Designing a minibinder against a Stappiaceae surface antigen domain

Let us begin with a tryptophan. It sits on a strand of our target, a surface antigen domain-containing protein from Stappiaceae, between a threonine and a lysine whose backbones pair with the first strand of a 66-residue minibinder.

The target: MLFLLTTLLSACTEVTSQVDLGDGLTEGGSSLGSSDRSIAKKNLQHALEKSLSGNAMRWQNPASGASGSVTPLRTWKTAQGTYCRAYLERITFSSGKSLSREGIACRTSSAVWLSA

The starting binder: VPEPVVEFDYPSGRLKLKYPVDEEFLEFLEEQLKELKSDNEIDYMIFVSNLIEEYLEYKRRRRRRQ

Predicted structure:
């Protein structure tokens, strides 16, 4: 007696692509590469620390053709004494399509901005 | 999301505060913001936050003396 079978299943591997976007943005199944994400993260840190609300800070990656920007929107102090900013991030892929998202980040004592 | 107690809308220059403040303090604060020469919005928020704290401390001391 023997069931070979084994329906297997499935144990589907999870799709990890959404994390690859890092930013929560997609364009027709495309995603940002790791160098794009690194540049975008550095740009986000710099924009949140230096840019005035309403002023976009832009980045480009010539190797991939991707670009993006971060525009701070609001700035406030919390009851715990932490400073936070809301922002709009836009990503433009090499195809020319663009996606946007809003985010909130708060500043640590070492001036690193972490997503809220 | 942490709740704001001081919020600054840089383009409009408007402040939203959770503290009860009178009109005299708001006018003082607006005048101090005109003198601020930083192009860093976090510096604006720190400056404003410090002024609010000084004002609240002044009001507490004045109340204790009465």
């Amino acid at each position: 007696m023997l069931f070979l079978l084994t329906t297997l299943l499935s144990a589907c591997t999870e799709v990890t692509s959404q994390v690859d976007l890092g930013d929560g943005l997609t364009e027709g199944g495309s995603s940002l590469g790791s160098s794009d994400r690194s540049i975008a993260k550095k740009n986000l840190q710099h924009a949140l620390e230096k840019s005035l609300s309403g002023n976009a800070m832009r980045w480009q990656n010539p190797a991939s053709g991707a670009s993006g920007s971060v525009t701070p929107l609001r700035t406030w102090k919390t009851a715990q004494g932490t400073y936070c900013r809301a922002y709009l991030e836009r990503i433009t892929f090499s195809s020319g399509k663009s996606l946007s998202r809003e985010g909130i980040a708060c500043r640590t004592s070492s001036a690193v901005w972490l997503s809220a | 999301v942490p709740e704001p107690v001081v919020e600054f809308d840089y383009p409009s220059g408007r402040l939203k505060l959770k503290y009860p403040v009178d009109e005299e303090f708001l006018e003082f604060l607006e005048e101090q913001l005109k003198e601020l020469k930083s192009d860093n919005e976090i510096d604006y928020m720190i400056f404003v936050s410090n002024l609010i704290e000084e004002y609240l401390e002044y009001k507490r001391r004045r109340r204790r003396r009465q």

That tryptophan is target W76, flanked by T75 and K77, and the binder's second helix also lies against this stretch. Every structure and binding outcome here is computed rather than measured. Each trial alters the best design so far, which we call the reference.

1. We begin with F8Y, where the binder's strand forms a backbone hydrogen bond with target T75. The change is predicted to improve binding and gives us a new reference. The bond persists, and binder I42 now meets target Y83. The added hydroxyl has no evident partner, so its effect may be indirect.

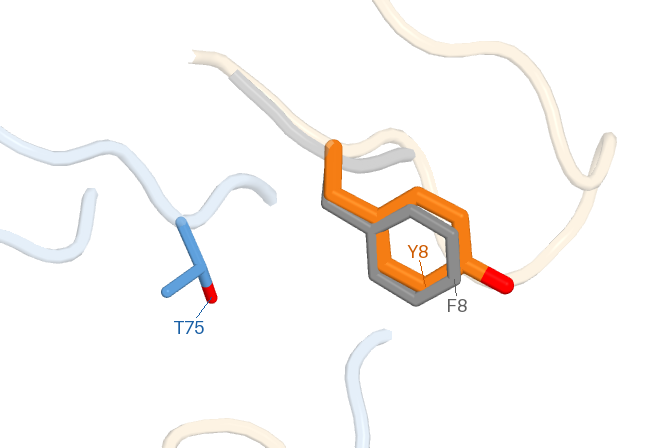
Binder change F8Y beside target T75, with the old side chain gray, the new one orange and target residues blue. In every panel, a dashed line is a polar contact in that particular model; some don't hold up in repeat predictions, and the text doesn't count them.

2. Next, Y8F restores the phenylalanine opposite target T75, while M45F replaces a helix methionine resting on target T75, W76, K77 and Y83. The modelled interface deteriorates sharply, and the binder cannot be placed reliably. Only M45F separates this variant from the start, so a rigid ring probably fits poorly where methionine could bend.

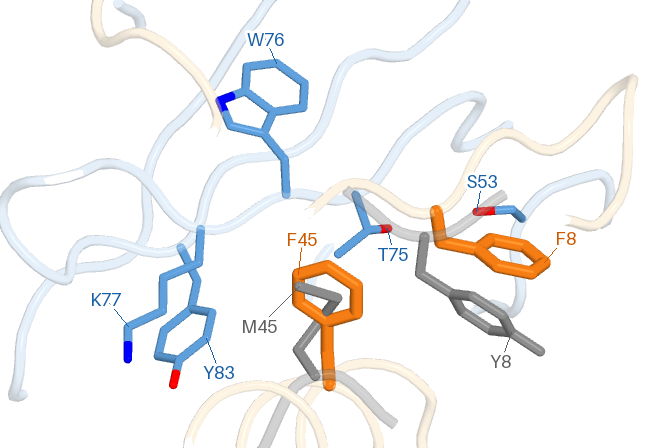
M45F and Y8F, with target T75, W76, K77 and Y83.

3. Binder E7 forms a salt bridge with target R74 and leans on W76; binder N40 grazes target E49 and L52. Together, E7F and N40F are predicted to be strongly deleterious. No dependable complex emerges. Losing the charge pair is a plausible cause, though neither change is isolated.

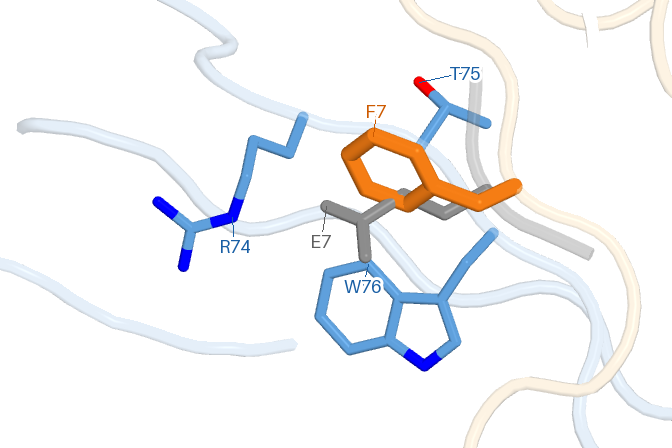
E7F near target R74, T75 and W76.

4. Y10I alters a loop residue lying against target L52, and S49Y a helix residue just reaching target K77 and Y83. This variant is far inferior by the score, and its placement is uncertain. Either a lost ring in the loop or added bulk on the helix could be responsible.

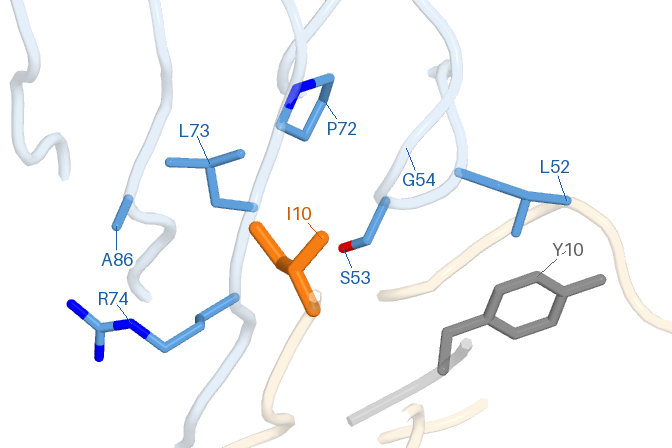
Y10I, laid onto the reference pose, among target residues including L52, S53 and R74.

5. Now Y10F alone removes just the hydroxyl from that same neighbour of target L52. It is predicted to impair binding severely, leaving no trustworthy arrangement. The hydroxyl seems to matter, although the contacts do not show why.

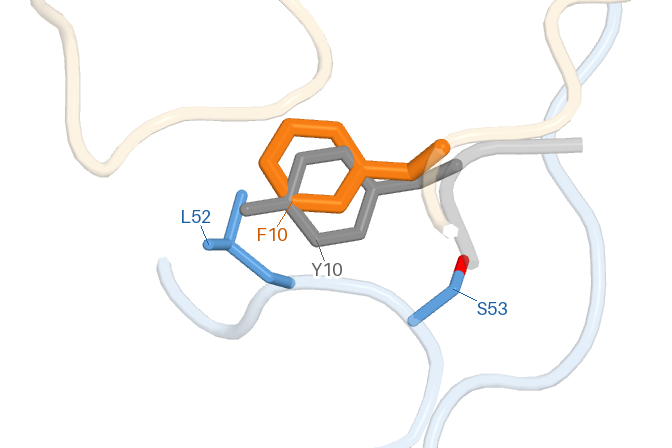
Y10F beside target L52 and S53.

6. V6I enlarges a strand residue whose backbone pairs with target K77, and I42M changes a helix residue touching target Y83 and W113. The modelled interface improves, and both changes enter the reference. I6 adds side-chain contact with K77, M42 keeps both aromatic partners, and binder E41 now reaches target L52. Closer nonpolar packing may explain the gain, but we cannot divide the credit.

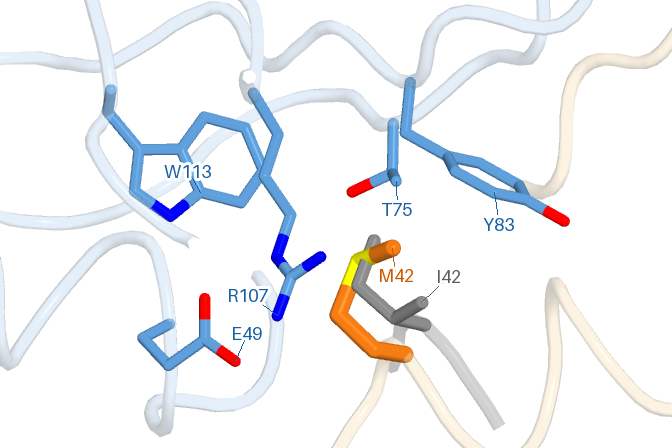
I42M with target Y83, R107 and W113.

7. Y44R puts a positive charge on the second helix, where tyrosine only brushes target L52. The change is predicted to be highly deleterious. Arginine brushes L52 too, so the contacts leave this unexplained.

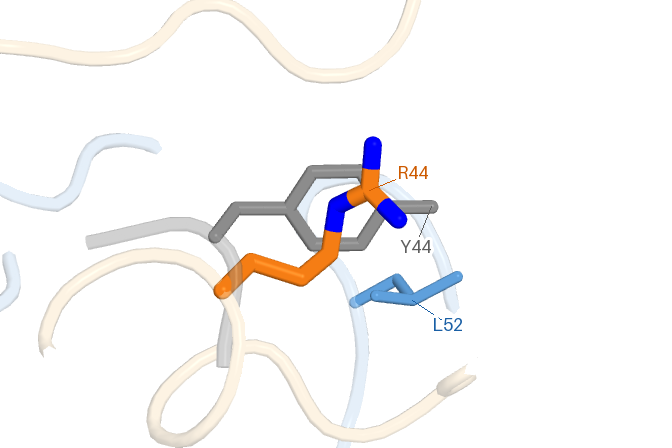
Y44R next to target L52.

8. Binder V5 pairs with the backbone of target K77 and touches T78 and A79. We try V5T with Y10W, at the loop contact to target L52, and the result is far inferior by the score. T5 adds a hydrogen bond to the K77 backbone, and W10 still meets L52. However, binder P2 loses a backbone bond to target W76, and binder E41 its packing against target T75, suggesting that the binder sits differently.

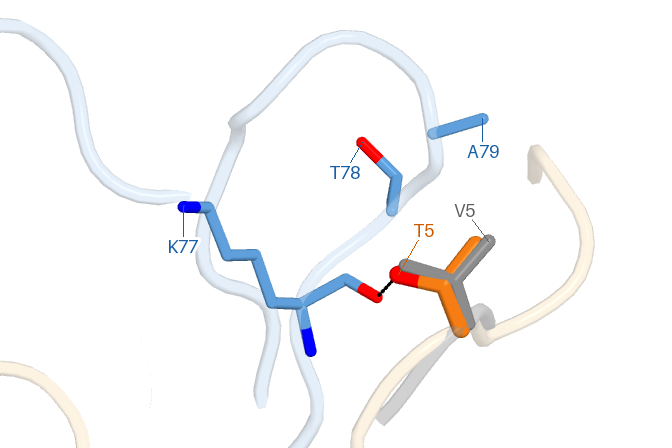
V5T alongside target K77, T78 and A79.

9. P4V replaces a proline resting on target W76, while V5E puts a charge beside target T78 and A79. The pair is predicted to impair binding. Both positions keep their contacts, but binder V1 leaves target I104, and the bond from binder P2 to W76 again disappears. The cost may lie in a loosened amino terminus.

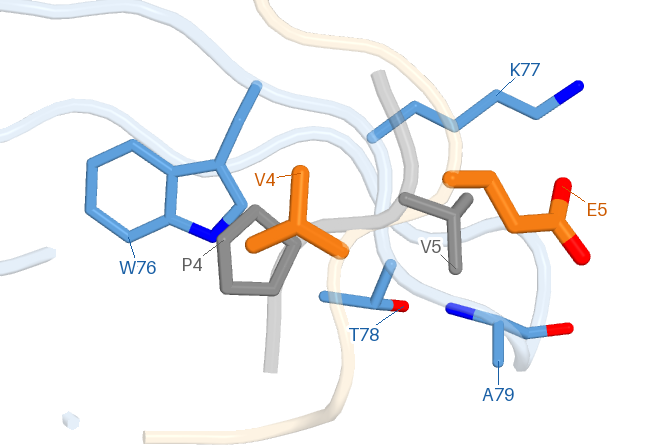
P4V and V5E along target W76 to A79.

10. Binder E41 hydrogen-bonds to target S53 and T75 and forms a salt bridge with R85; binder P11 also touches S53. With P11Q and E41R, the modelled interface deteriorates drastically, and no convincing binding mode remains. Arginine facing R85 would be expected to repel it, though losing the proline may contribute.

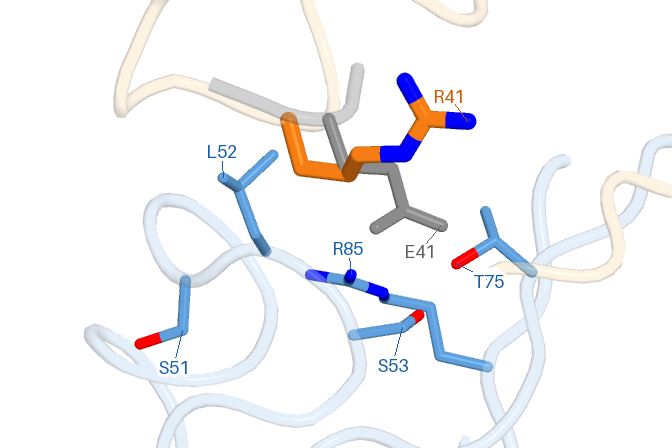
E41R with target S53, T75 and R85.

11. I6F brings a ring to the strand contact with target K77, and L33E changes a first-helix residue with no lasting target contact. The combination is predicted to be strongly deleterious, and the binder finds no clear seat. The ring might crowd the interface, or the glutamate might disturb the binder's own fold.

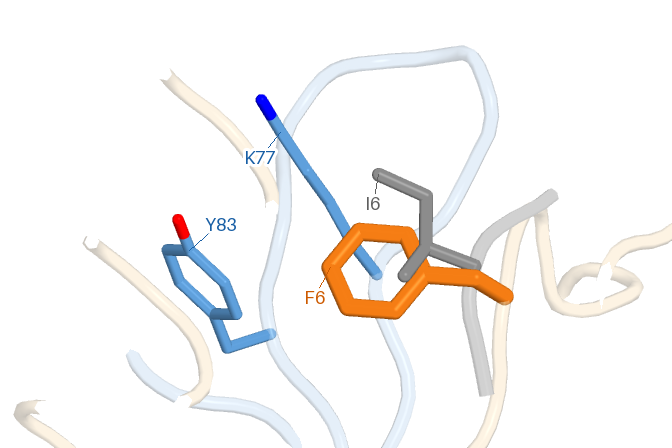
I6F, superimposed on the reference pose, near target K77 and Y83.

12. At the same position against target K77, we try I6D alone. It is predicted to impair binding greatly, with no reliable docking. A nearby lysine does not guarantee a useful salt bridge: aspartate gives up nonpolar surface and generally suits strands poorly, which probably matters more here.

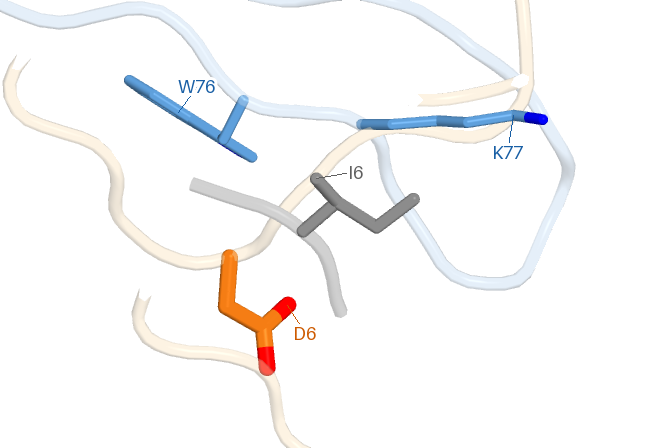
I6D, laid onto the reference pose, beside target W76 and K77.

13. N40F, at the fringe of target E49, K50 and L52, now accompanies M45E, where methionine covers target T75, W76 and Y83. The variant is far inferior by the score, and its geometry is unresolved. Burying a charge at position 45 is likely costly, but N40F could share the blame.

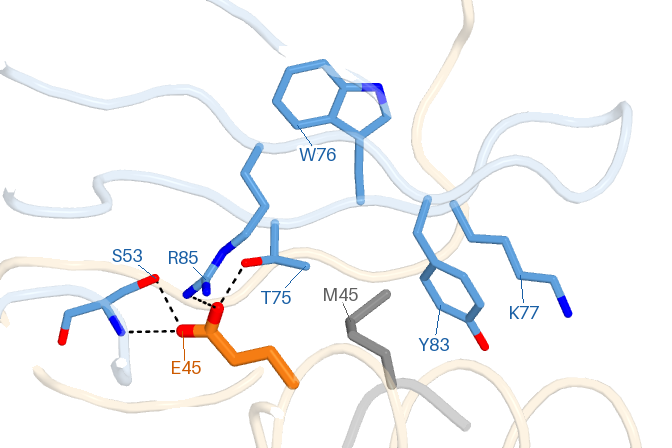
M45E among target T75, W76, Y83 and R85.

14. V5A trims the side chain beside target T78 and A79, and I46M replaces a helix residue that scarcely reaches target Y83. Together they are predicted to be beneficial, and we carry both forward. A5 keeps the strand contacts and M46 settles against Y83, although binder P2 loses touch with T78. Methionine's longer reach is an attractive explanation, but it is not tested alone.

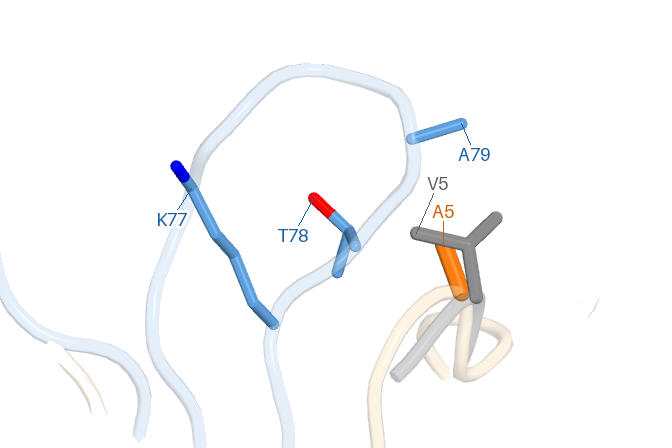
V5A with target K77, T78 and A79.

15. Binder P2 bonds through its backbone to target W76 and lies against C84, C106 and A116. We combine P2I with A5V, returning valine beside target T78 and A79. The pair is predicted to be about neutral, so the reference stands. I2 trades C106 for target I104, which binder V1 releases; perhaps these shifts cancel.

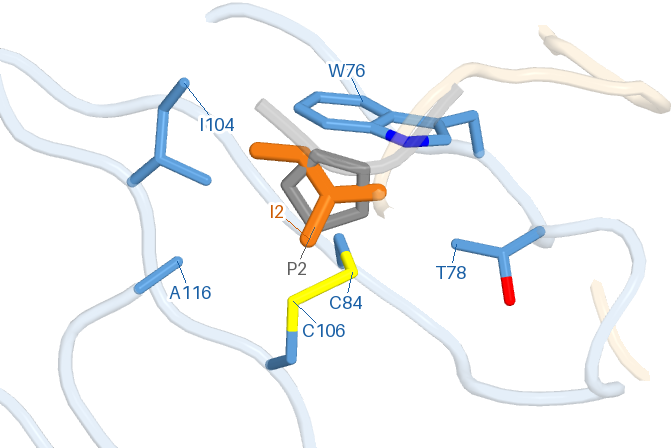
P2I near target W76, C84, I104, C106 and A116.

16. Here P4L, E41L, M46W and S49A arrive together. On the target, the proline touches W76, the glutamate engages S53, T75 and R85, the methionine meets Y83, and the serine hydrogen-bonds to K77. The modelled interface deteriorates severely, leaving no credible pose. Leucine and alanine cannot make those polar side-chain bonds, a likely cost, though any of the four may contribute.

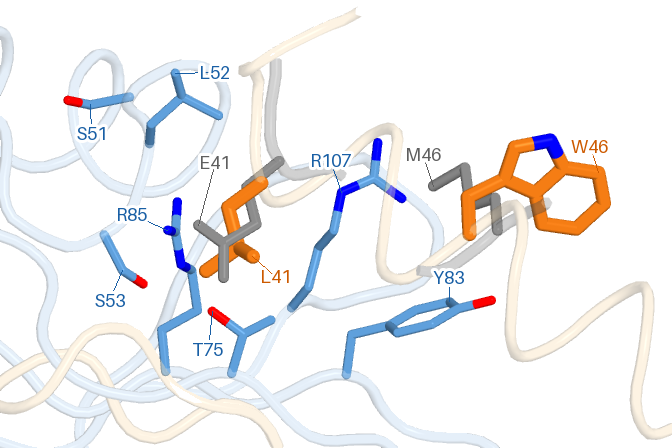
E41L and M46W, overlaid on the reference pose, with target S53, T75, Y83 and R85.

17. D39Y changes a loop aspartate that skims target K50 and L52. It is inferior by the score. Tyrosine skims only L52, so a weak attraction to the lysine may have been lost, although such faint contacts are thin evidence.

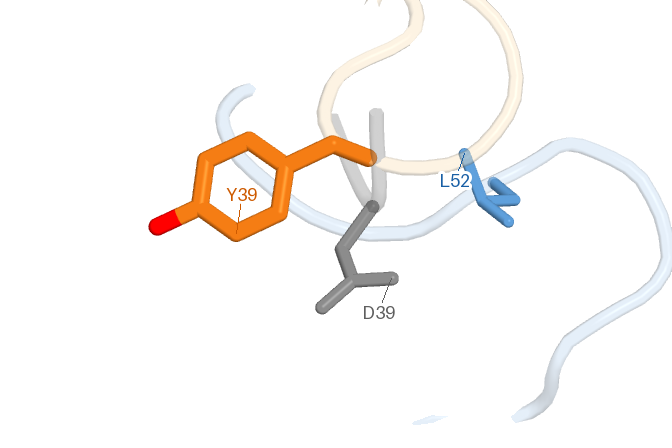
D39Y beside target L52.

18. Y8R alters the strand partner of target T75, and M42Y the residue against target Y83 and W113. These changes are predicted to impair binding heavily, and the binder's position becomes uncertain. Tyrosine may be too bulky at 42, or position 8 may need its ring.

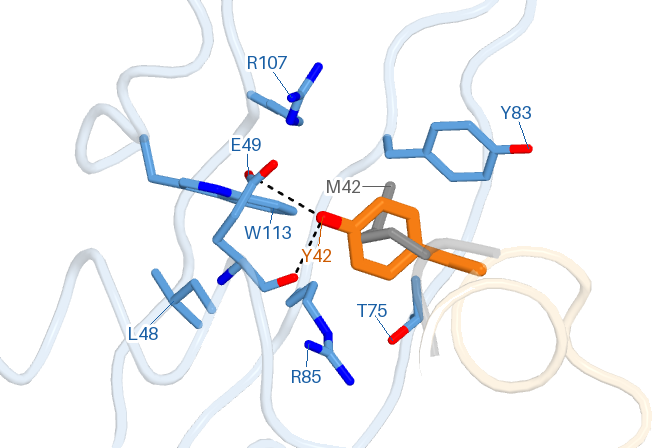
M42Y among target Y83, R107 and W113.

19. We combine V1M, P2I, D22P and E53D. Binder V1 touches target I104, P2 contacts target W76, C84, C106 and A116, D22 has no consistent target partner, and E53 forms a salt bridge with target K77. The set is predicted to improve binding and becomes the reference. I2 exchanges C84 for I104, M1 only grazes target T78 and Q80, and D53 keeps the bridge. Binder S49 gains packing and a hydrogen bond with target Y83, suggesting a better-seated helix, though no single change can claim that.

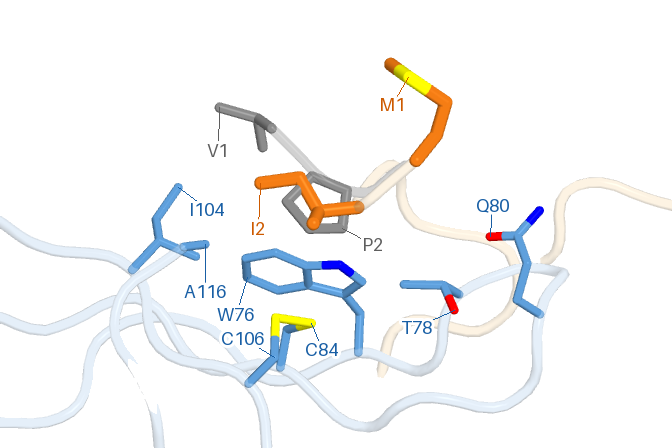
V1M and P2I with target W76, T78, Q80, I104, C106 and A116.

That last design is our best overall, far superior to the start by the score, and its interface is predicted with confidence. It carries V1M, P2I, V5A, V6I, F8Y, D22P, I42M, I46M and E53D.

The final binder: MIEPAIEYDYPSGRLKLKYPVPEEFLEFLEEQLKELKSDNEMDYMMFVSNLIDEYLEYKRRRRRRQ

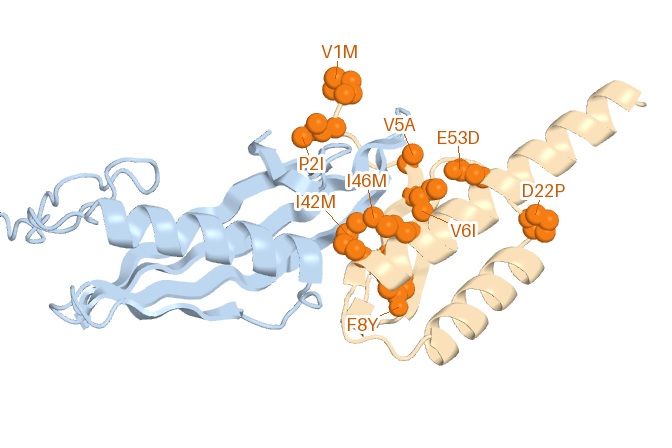
The whole final complex, with the target pale blue, the binder pale orange and side chains that differ from the start as orange spheres.

So what does this target want? The predictions favor a binder strand whose backbone pairs with target T75 and K77 through positions 5, 6 and 8, with a small nonpolar residue at 5, isoleucine at 6 and tyrosine at 8. Around target W76, they favor keeping the backbone bond from a nonpolar residue 2, along with binder P4 and E7, which also pairs with target R74. Against target L52, tyrosine at 10 is preferred even to phenylalanine.

On the second helix, the predictions favor glutamate at 41 for target S53, T75 and R85, and flexible methionines at 42, 45 and 46 around target Y83. Serine at 49 and an acid at 53 complete the contacts to target K77. They argue against aspartate at 6, tyrosine at 39 and arginine at 44 and, less certainly because those changes come in groups, against replacing E7 or E41, putting rings at the methionine positions, or placing a charge at 45.